# Mutating an antibody Fv against a Colletotrichum cyanovirin-N domain

The target was a cyanovirin-N domain-containing protein from Colletotrichum.

Target sequence (residues cited without a prefix): MKVSAVLALFATSAIATEFGKTCRDEHIDANTDVLTAKCDTGDGKGTLLDTSLNLNDCFGFQNNQIQYANQGHFGDVCKDCFSYRLPDPIYEIFGVFRVWMNCTCNGSPTESAINLDKTPISNKFGTLSCARG

Starting Fv (heavy chain H: and light chain L:, each numbered sequentially): VH: QVQLVQSGAEVKKPGASVKVSCKASGYTITHDAMNWVRQAPGQGLEWMGWIVTFINLINYAQKVQGRVTMTADTSTSTAYMDLRSLRSDDTAVYYCARIDLREKDNAMKVWGQGTTVTVSS VL: DIVMTQTPLSLSVTPGQPASISCKSSQSVLDNSSNDLLYWYLQKPGQPPQLLIYKASNLHSGVPDRFSGSGSGTDFTLKISRVEAEDVGIYYCMQTLGPYPTFGQGTKVEIK

Co-folded model of the target and the binder:
């Protein structure tokens, strides 16, 4: 594990919660912008809980990009959102995949994207939350 | 019907460049990872790279790093692979192959018909 | 790079008989969602590759159920329960766990 490299890259910013490491089967409902997943409770037994998070509580759309904003209601202008996973370039060949979201915002011909594992979204004992702190 | 239609065969001399196009029909390339795979005569499949345009994430196989550029034009639904400084061992059939990121299976389900590139002096 | 090794490299099969192809990876292809990112493709003569199996054991839509995939981690198998004339071609395994995909060498299947 390259903990020192991660800390060096983000020494001046919040460490991403990386909920994708402890959750699986994530899905975003394009009609409601609700993220669902199965998340590890941290009990050491591999117990997974079904959990959901309304992403409109987590993001707004500002400066032509999706950004963290408490009660930001990004879904007012962003449509057709979906999640997917891509390799993390820091952990190449070790099977580390990050959860991303794309949406079509303001009718743009190009999709807006955000790495959800680098946002305040976190797995708190099996429950997804994007509350600060 | 989703299809990938590639540009026609090319004959090139060593040191030249080739640009292969891959046009999507039946959909718009807005949520894809477009892969390029080549096959030398009588040989197996070799992955060359992929492009995901919205995060500017482009991965090239080490063997072609520095000689290849992959681009996409969403307004024409066309992906491109430009291979420079051609050598005789670049002679191959070049395929584009679509991964639809929404499907989450990482499968290359739609392939272009292939473009034969021949490099000879 | 994750190296994918297929055995055998060539198969000659009597029609109606089973066939089996092994694919071994140099390291596990299991992702953090417990999926084996292992795929099987068939390339029929004169055609581009076509998907048969995704994530080790899932049959792609439209593929006959005489094809099946099994295995986990580093050891995988493609089975054809009864080989037919249309199954002739080169079979490739592929992984997508690493930073970029890699293919096995291919297994040529032909009818004797």
């Amino acid at each position: 594990m390259k903990v020192s490299a991660v800390l060096a890259l983000f020494a001046t910013s919040a460490i991403a919660t990386e909920f994708g490491k402890t959750c699986r089967d994530e899905h975003i409902d394009a009609n409601t912008d609700v993220l669902t997943a199965k998340c590890d409770t941290g009990d050491g037994k591999g117990t997974l809980l079904d959990t959901s998070l309304n992403l409109n509580d987590c993001f707004g759309f500002q400066n032509n990009q999706i950004q963290y904003a408490n009660q930001g209601h990004f879904g007012d202008v962003c449509k057709d959102c979906f999640s997917y996973r891509l390799p993390d370039p820091i952990y190449e060949i070790f099977g580390v995949f990050r959860v991303w979201m794309n949406c079509t915002c303001n009718g743009s011909p190009t999709e807006s994207a955000i790495n959800l594992d680098k946002t305040p979204i976190s797995n708190k004992f099996g429950t997804l939350s994007c509350a600060r702190g | 019907q989703v299809q990938l239609v590639q540009s026609g065969a090319e004959v090139k001399k060593p040191g030249a460049s080739v640009k292969v196009s891959c046009k999507a029909s039946g959909y718009t390339i807005t949520h894809d990872a477009m892969n390029w795979v080549r096959q030398a005569p009588g040989q197996g499949l070799e992955w060359m790279g992929w492009i995901v345009t919205f995060i500017n994430l482009i991965n090239y196989a080490q063997k072609v790093q520095g000689r290849v550029t992959m681009t996409a034009d969403t307004s024409t639904s066309t992906a491109y692979m430009d291979l420079r400084s051609l050598r005789s061992d670049d002679t191959a059939v070049y395929y584009c192959a679509r991964i639809d990121l929404r499907e989450k299976d990482n499968a290359m389900k739609v392939w272009g018909q292939g473009t034969t590139v021949t490099v000879s002096s | 790079d994750i190296v994918m090794t297929q055995t055998p490299l060539s198969l000659s099969v009597t029609p109606g008989q089973p066939a089996s192809i092994s694919c071994k990876s140099s390291q596990s292809v299991l992702d953090n969602s417990s999926n084996d990112l292992l795929y099987w493709y068939l390339q029929k003569p004169g055609q581009p590759p076509q998907l048969l199996i995704y994530k080790a054991s899932n049959l792609h839509s439209g593929v006959p159920d005489r094809f099946s995939g099994s295995g986990s981690g580093t050891d995988f198998t493609l089975k054809i329960s009864r080989v037919e004339a249309e199954d002739v071609g080169i079979y490739y395994c592929m992984q997508t766990l690493g930073p970029y995909p890699t293919f096995g060498q291919g297994t040529k299947v032909e009818i004797k």

All structures and effects on binding described here were predicted by computer, and none was measured.

## Trial 1

The starting Fv served as the first template and received H:L101S and L:Q27I. H:Leu101, in CDR-H3, lay against Tyr84 and Leu86, while L:Gln27, in CDR-L1, had no stable contact.

The modelled interaction became far weaker, and the template was kept. The variant could not be placed reliably on the target. The likelier cause was serine, which is too small and polar to cover a hydrophobic patch as leucine did.

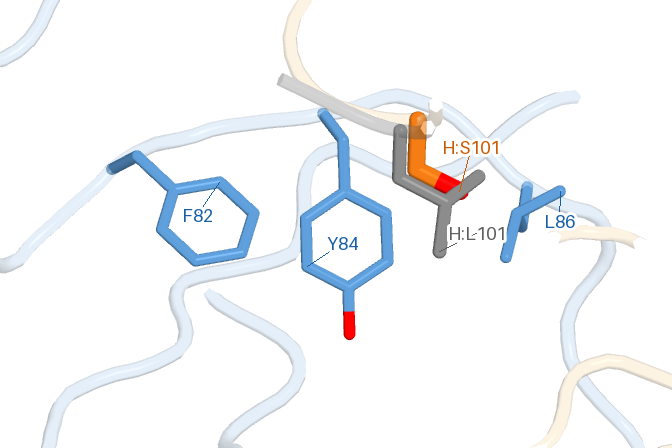
H:L101S near Phe82, Tyr84 and Leu86, with the old side chain gray, the new one orange and target residues blue. Dashes in these pictures mark polar contacts in a single prediction; the text goes by what most predictions agree on, which may be fewer bonds.

## Trial 2

H:F54A and H:L57M both altered CDR-H2. H:Phe54 had rested on Tyr84 and Asn102, and H:Leu57 on Leu86.

The pair strengthened the modelled interaction and was carried forward in a new template. H:Ala54 only grazed Asn102 and Glu111, while H:Met57 reached Pro89. Removing a bulky ring and adding a flexible chain may have let the loop settle better, though neither mutation could be credited alone.

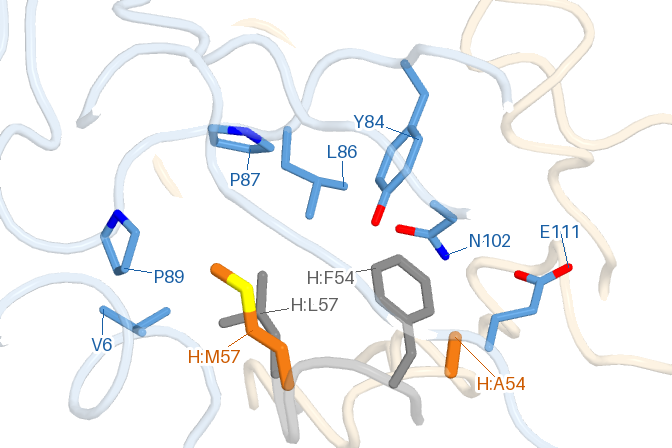
H:F54A and H:L57M with Tyr84, Leu86, Pro89, Asn102 and Glu111.

## Trial 3

H:N106Q lengthened a CDR-H3 residue that brushed Arg85 and Phe97. L:L37W enlarged a CDR-L1 leucine that sat against Phe97.

The modelled interaction weakened, so neither was kept. H:Gln106 only skimmed Phe97 and L:Trp37 found no lasting partner, although H:Trp50 gained contact with Leu86. The rigid indole probably could not fit where leucine had met the target's ring.

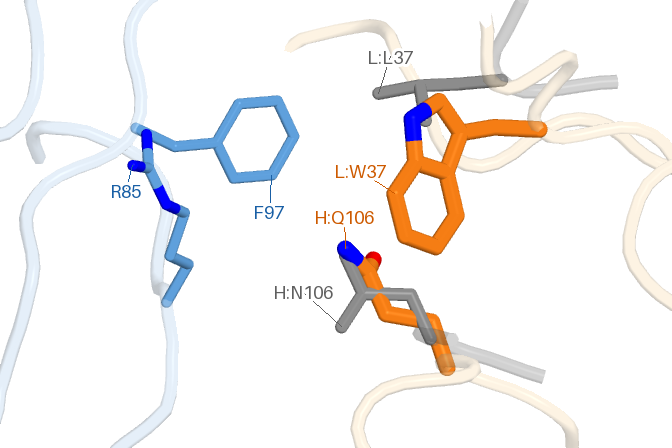
H:N106Q and L:L37W beside Arg85 and Phe97.

## Trial 4

H:L101Y and L:S33Y introduced tyrosines into CDR-H3 and CDR-L1. H:Leu101 touched Tyr84 in the template, and L:Ser33 lay against Arg24, hydrogen bonding to it through its own backbone.

The result was a weaker modelled interaction, and the template stood. H:Tyr101 covered Tyr84 and Leu86, while L:Tyr33 leaned on Arg85 and hydrogen bonded to it and to the Gly20 backbone. However, H:Lys104 lost its hydrogen bonds to Ser83 and the Glu26 backbone. The larger rings may have gained their contacts at the cost of displacing this polar anchor.

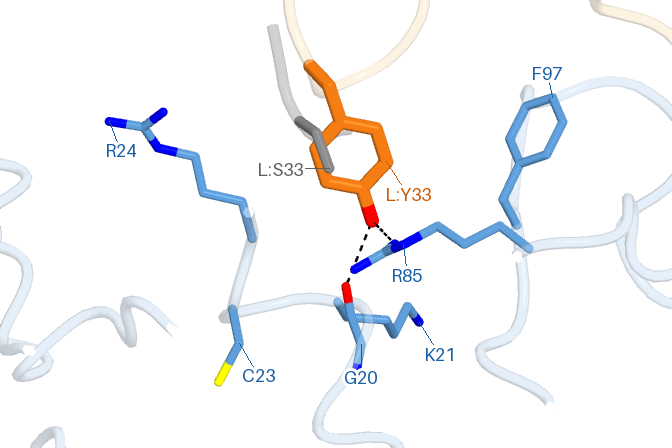
L:S33Y among Gly20, Arg24, Arg85 and Phe97.

## Trial 5

H:N56Q changed a CDR-H2 residue with no regular partner, and L:P99R replaced a CDR-L3 proline that rested against Glu92.

The modelled interaction was about as strong as before, and the template was retained. H:Gln56 remained unengaged, and L:Arg99 touched Glu92 without forming a salt bridge. Elsewhere H:Trp50 picked up Leu86 while L:Ser33 let go of Arg24, changes that may have cancelled out.

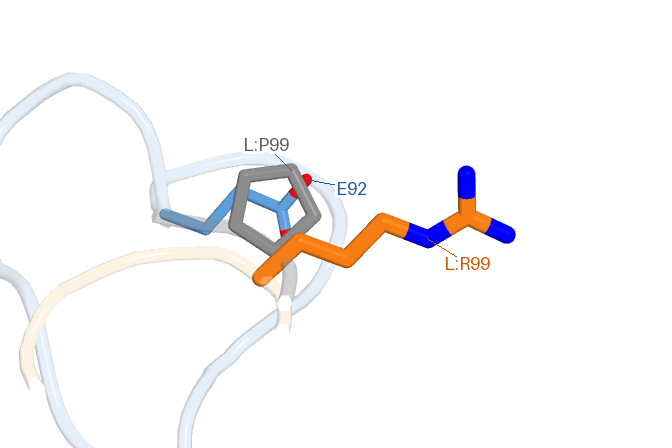
L:P99R next to Glu92.

## Trial 6

The mutations were H:A54V and L:L97M. H:Ala54 lay at the edge of Asn102 and Glu111, and L:Leu97, in CDR-L3, touched Gly95.

These left the modelled interaction essentially unchanged and were not adopted. H:Val54 met Glu111 more fully, L:Met97 spanned Phe94 and Gly95, and H:Trp50 reached Leu86. The contacts did not explain why this extra packing brought no benefit.

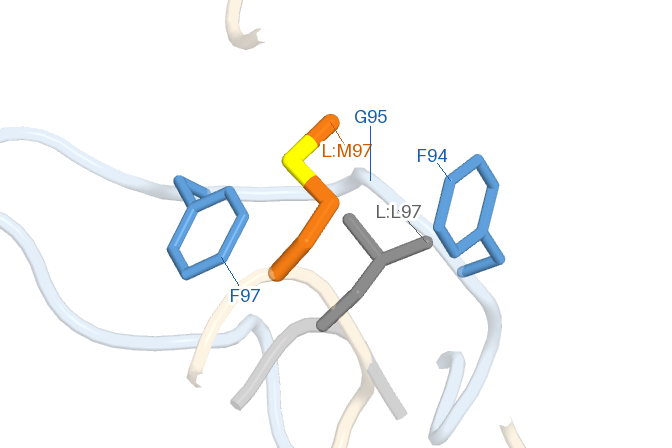
L:L97M with Phe94, Gly95 and Phe97.

## Trial 7

H:T30E and L:S34D added acids to CDR-H1 and CDR-L1. H:Thr30 had made glancing contact with Asn102, Pro109 and Glu111, as had L:Ser34 with Arg24.

The modelled interaction held level, so the template stayed. L:Asp34 formed a salt bridge with Arg24, and L:Asn32 gained a hydrogen bond to the Gly20 backbone. H:Glu30, however, remained near Glu111, where repulsion between like charges may have offset those gains.

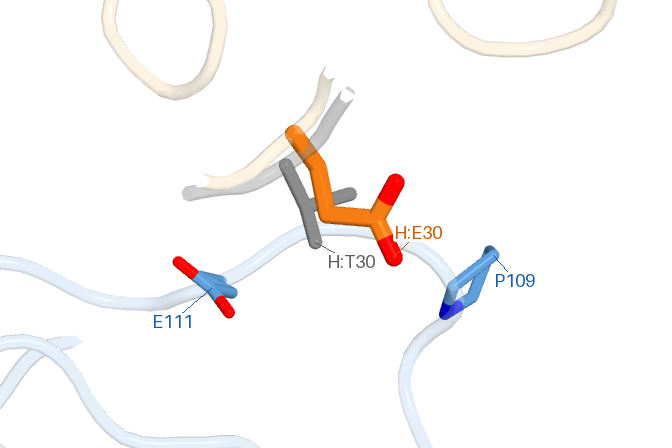
H:T30E near Pro109 and Glu111.

## Trial 8

H:I55D and H:N56E placed neighbouring acids in CDR-H2. H:Ile55 had leaned on Trp100, whereas H:Asn56 had no consistent contact.

A far weaker modelled interaction followed, and both were discarded. Neither acid engaged the target, and the L:Ser33 backbone lost its hydrogen bond to Arg24. Losing the isoleucine probably mattered most, since a carboxylate is costly to strip of water and makes a poor partner for an aromatic face.

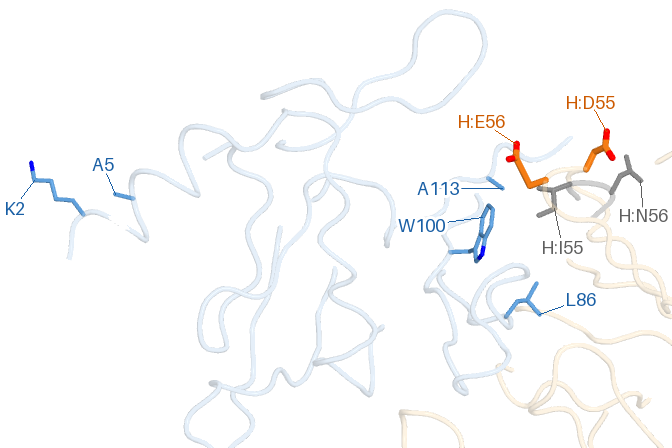
H:I55D and H:N56E with Leu86, Trp100 and Ala113.

## Trial 9

H:R102V and H:N106K moved a positive charge along CDR-H3. H:Arg102 had lain against Phe82, and H:Asn106 had lightly touched Arg85 and Phe97.

The modelled interaction weakened sharply, leaving the template in place. No dependable pose emerged, so any explanation is tentative. Valine may have been too short to cover Phe82, and lysine may have been repelled by Arg85.

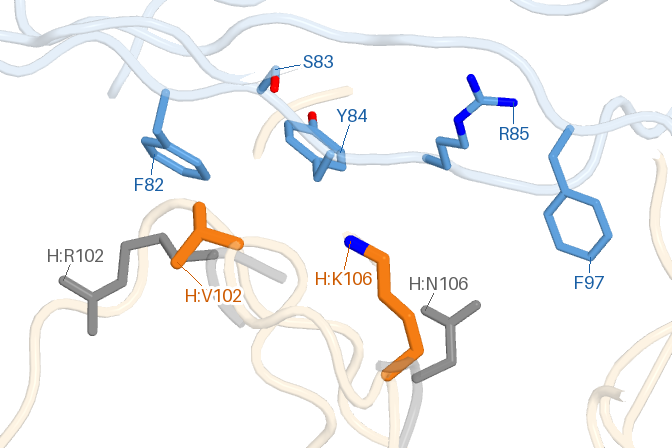
H:R102V and H:N106K laid onto the template's pose, near Phe82, Arg85 and Phe97.

## Trial 10

L:N32W and L:S33N changed adjacent CDR-L1 positions. L:Asn32 only skirted Gly20, Lys21, Arg24 and Gly95, while L:Ser33 held Arg24 through packing and a backbone hydrogen bond.

The modelled interaction grew stronger, and this variant became the template. L:Trp32 settled against Arg85, L:Asn33 preserved the Arg24 contacts, and H:Trp50 gained Leu86. An indole offers a broad, electron-rich face to an arginine, which plausibly turned a loosely placed position into a useful one.

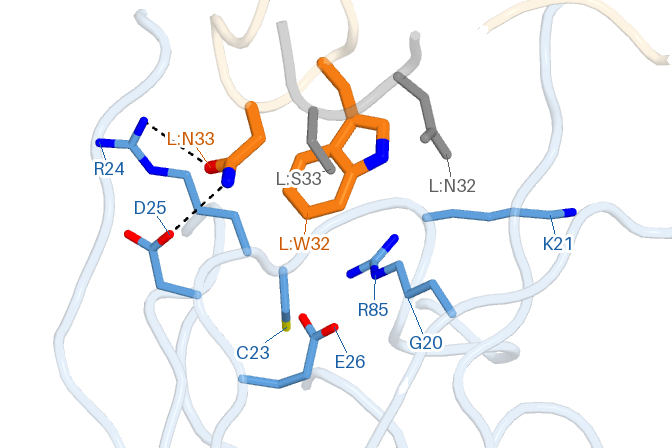
L:N32W and L:S33N among Gly20, Lys21, Arg24, Asp25 and Arg85.

## Trial 11

L:S34M was paired with L:L37W in CDR-L1. L:Ser34 was just within reach of Arg24, and L:Leu37 still adjoined Phe97.

Together they made the modelled interaction weaker and were dropped. Neither new side chain held on to the target, and H:Met57 lost its contact with Leu86. Tryptophan at L:37 had now missed Phe97 in two different pairings, suggesting that it was too bulky for this position.

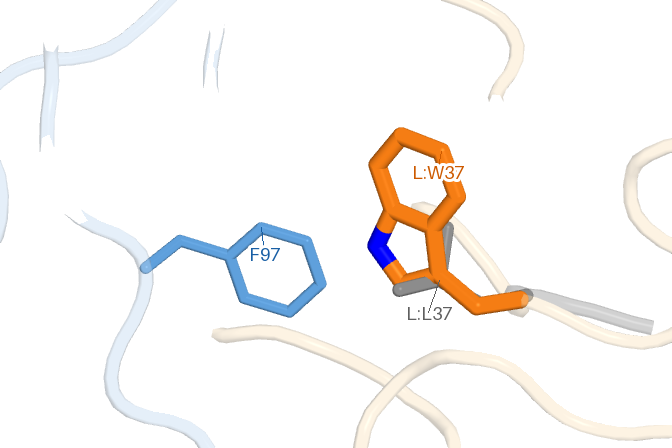
L:L37W beside Phe97.

## Trial 12

L:L97R and L:Y100R put arginines into CDR-L3. L:Leu97 had touched Gly95, and L:Tyr100 had no persistent contact.

The modelled interaction strengthened, and both entered the template. L:Arg97 hydrogen bonded to the Gly95 backbone, and L:Arg100 formed a salt bridge with Glu92, on a target helix. Long cationic side chains appeared to suit this acid and the nearby backbone.

Contacts also shifted elsewhere. H:His31 met Glu111, L:Asn33 moved from Arg24 to Asp25, L:Ser34 hydrogen bonded to Arg24, and L:Leu37 left Phe97.

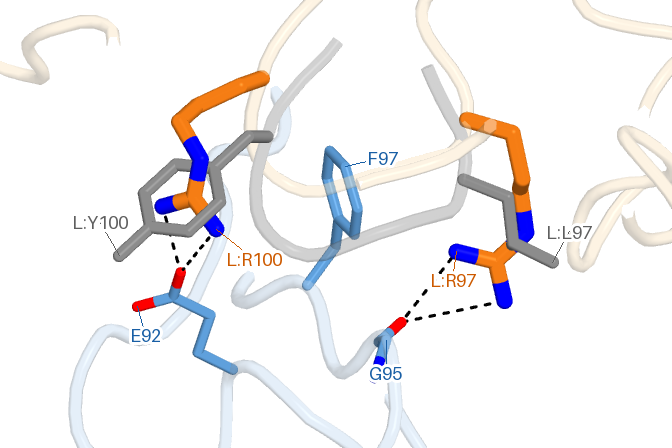
L:L97R and L:Y100R with Glu92, Gly95 and Phe97.

## Trial 13

H:R102E reversed the charge of the residue lying on Phe82. L:R100Y restored tyrosine in place of the arginine paired with Glu92.

The modelled interaction was much weaker, and the template was unchanged. H:Glu102 still touched Phe82, but L:Tyr100 was unengaged, and packing was lost between H:His31 and Glu111 and between L:Asn33 and Asp25. Beyond the broken salt bridge, glutamate probably suited the aromatic ring less well than arginine had.

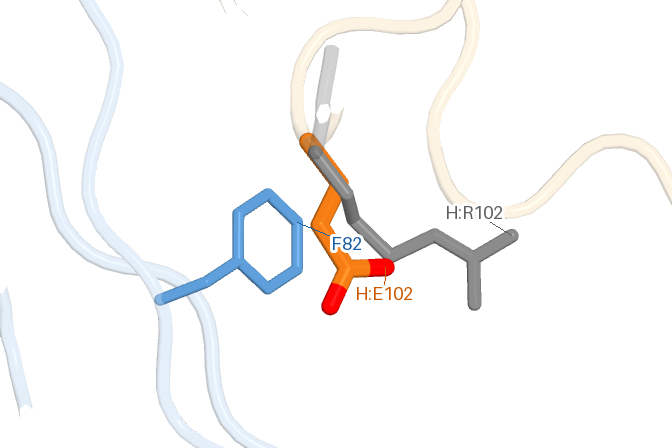
H:R102E next to Phe82.

## Trial 14

H:M57L and L:W32N returned two positions to their starting residues. In this template, H:Met57 contacted Leu86 and Trp100, and L:Trp32 lay across Arg85 and Phe97.

Reverting them weakened the modelled interaction, so methionine and tryptophan stayed. H:Leu57 kept only Trp100, and L:Asn32 merely brushed Lys21 and Arg24. L:Asn33 slipped from Asp25 back to Arg24, while H:Ile55 gained Ala113. Both reverted residues gave up packing, so either could have contributed.

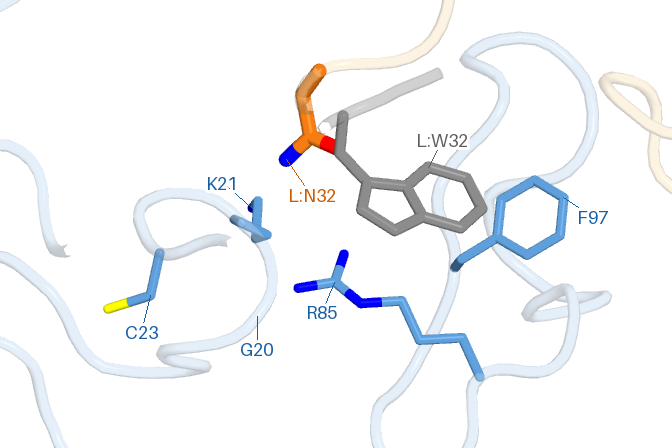
L:W32N with Lys21, Arg85 and Phe97.

## Trial 15

H:K109A removed a CDR-H3 lysine that made no stable contact, and L:W32I replaced the indole resting on Arg85 and Phe97.

The modelled interaction came out weaker, and the variant was set aside. H:Ala109 remained out of contact, L:Ile32 met Lys21 instead of the tryptophan's partners, and L:Asn33 lost its packing with Asp25. Hydrophobicity alone seemed insufficient at L:32, although an indirect effect of losing the lysine could not be excluded.

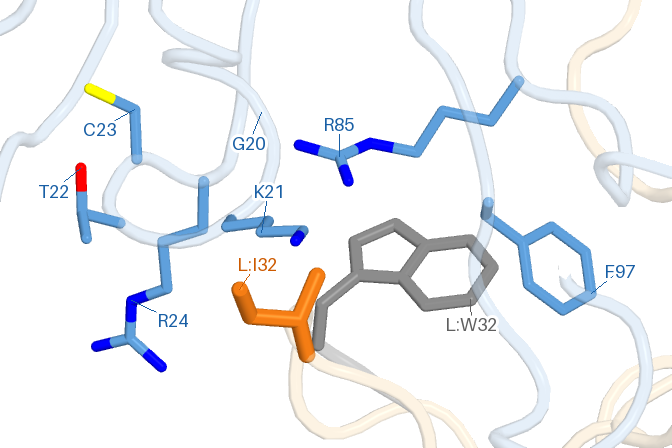
L:W32I near Lys21, Arg24, Arg85 and Phe97.

## Trial 16

L:W32I was next combined with H:T30V. H:Thr30 now sat against Glu111, and L:Trp32 against Arg85 and Phe97.

Again the modelled interaction weakened and the template was kept. H:Val30 preserved the Glu111 contact, but L:Ile32 made only faint contacts with Gly20, Lys21, Cys23, Arg24 and Arg85, and L:Asn33 no longer lay against Asp25. A similar result with a different companion mutation pointed to the missing aromatic ring as the cause.

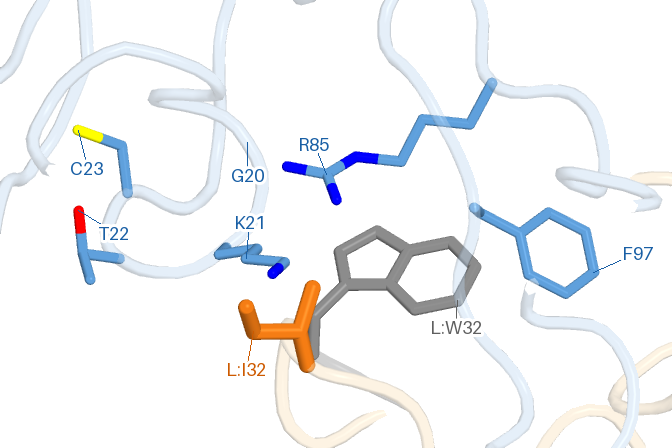
L:W32I among Gly20, Lys21, Cys23, Arg85 and Phe97.

## Trial 17

L:G98S and L:R100G altered CDR-L3, where L:Gly98 grazed Phe97 and L:Arg100 formed the salt bridge with Glu92.

The pair gave a weaker modelled interaction and was not retained. Neither L:Ser98 nor L:Gly100 kept in touch with the target. The lost salt bridge was the simplest explanation, though moving a glycine could also have changed the loop's shape.

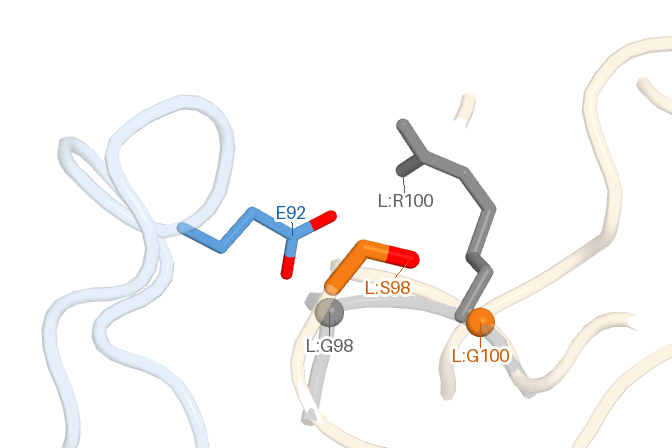
L:G98S and L:R100G near Glu92.

## The resulting design

The best design overall was the template from trial 12, carrying H:F54A, H:L57M, L:N32W, L:S33N, L:L97R and L:Y100R. Its modelled interaction was far stronger than that of the starting Fv, and its interface was predicted with confidence.

Final sequence: VH: QVQLVQSGAEVKKPGASVKVSCKASGYTITHDAMNWVRQAPGQGLEWMGWIVTAINMINYAQKVQGRVTMTADTSTSTAYMDLRSLRSDDTAVYYCARIDLREKDNAMKVWGQGTTVTVSS VL: DIVMTQTPLSLSVTPGQPASISCKSSQSVLDWNSNDLLYWYLQKPGQPPQLLIYKASNLHSGVPDRFSGSGSGTDFTLKISRVEAEDVGIYYCMQTRGPRPTFGQGTKVEIK

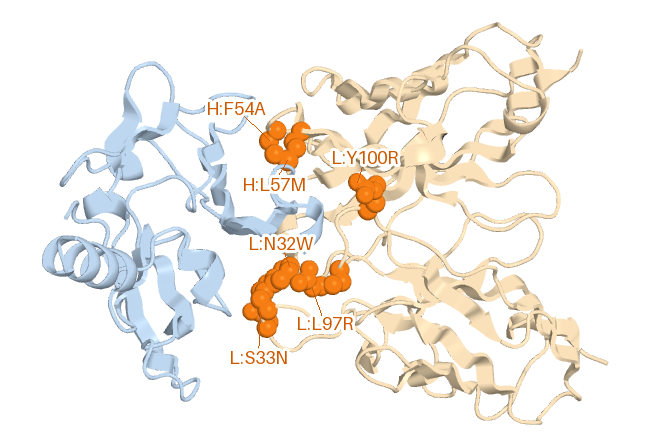
The whole final complex, with the target pale blue, the binder pale orange and side chains that differ from the start as orange spheres.

## What this target wants from a binder

On the heavy chain, the predictions favor covering the target's aromatic and aliphatic strand residues: H:Leu101 on Tyr84, H:Ile55 and H:Met57 on Trp100, H:Val52 and H:Met57 on Leu86, H:Trp50 on Pro87, and H:Arg102 and H:His31 on Phe82. Hydrogen bonds complement this surface, from H:Lys104 to Ser83 and the Glu26 backbone and from H:His31 to Glu111. A small side chain appears sufficient at H:54.

On the light chain, they favor tryptophan at L:32 against Arg85 and Phe97, with small polar residues at L:33 and L:34 for Asp25 and Arg24. Arginines at L:97 and L:100 match the Gly95 backbone and Glu92.

The predictions argue against serine at H:101, acids at H:55 or H:102, valine at H:102, tryptophan at L:37, and giving up L:Trp32 or L:Arg100. Because mutations came in pairs, each of these assignments is an inference. Added contacts alone did not ensure stronger predicted binding, so a new one is best judged alongside whatever it displaces.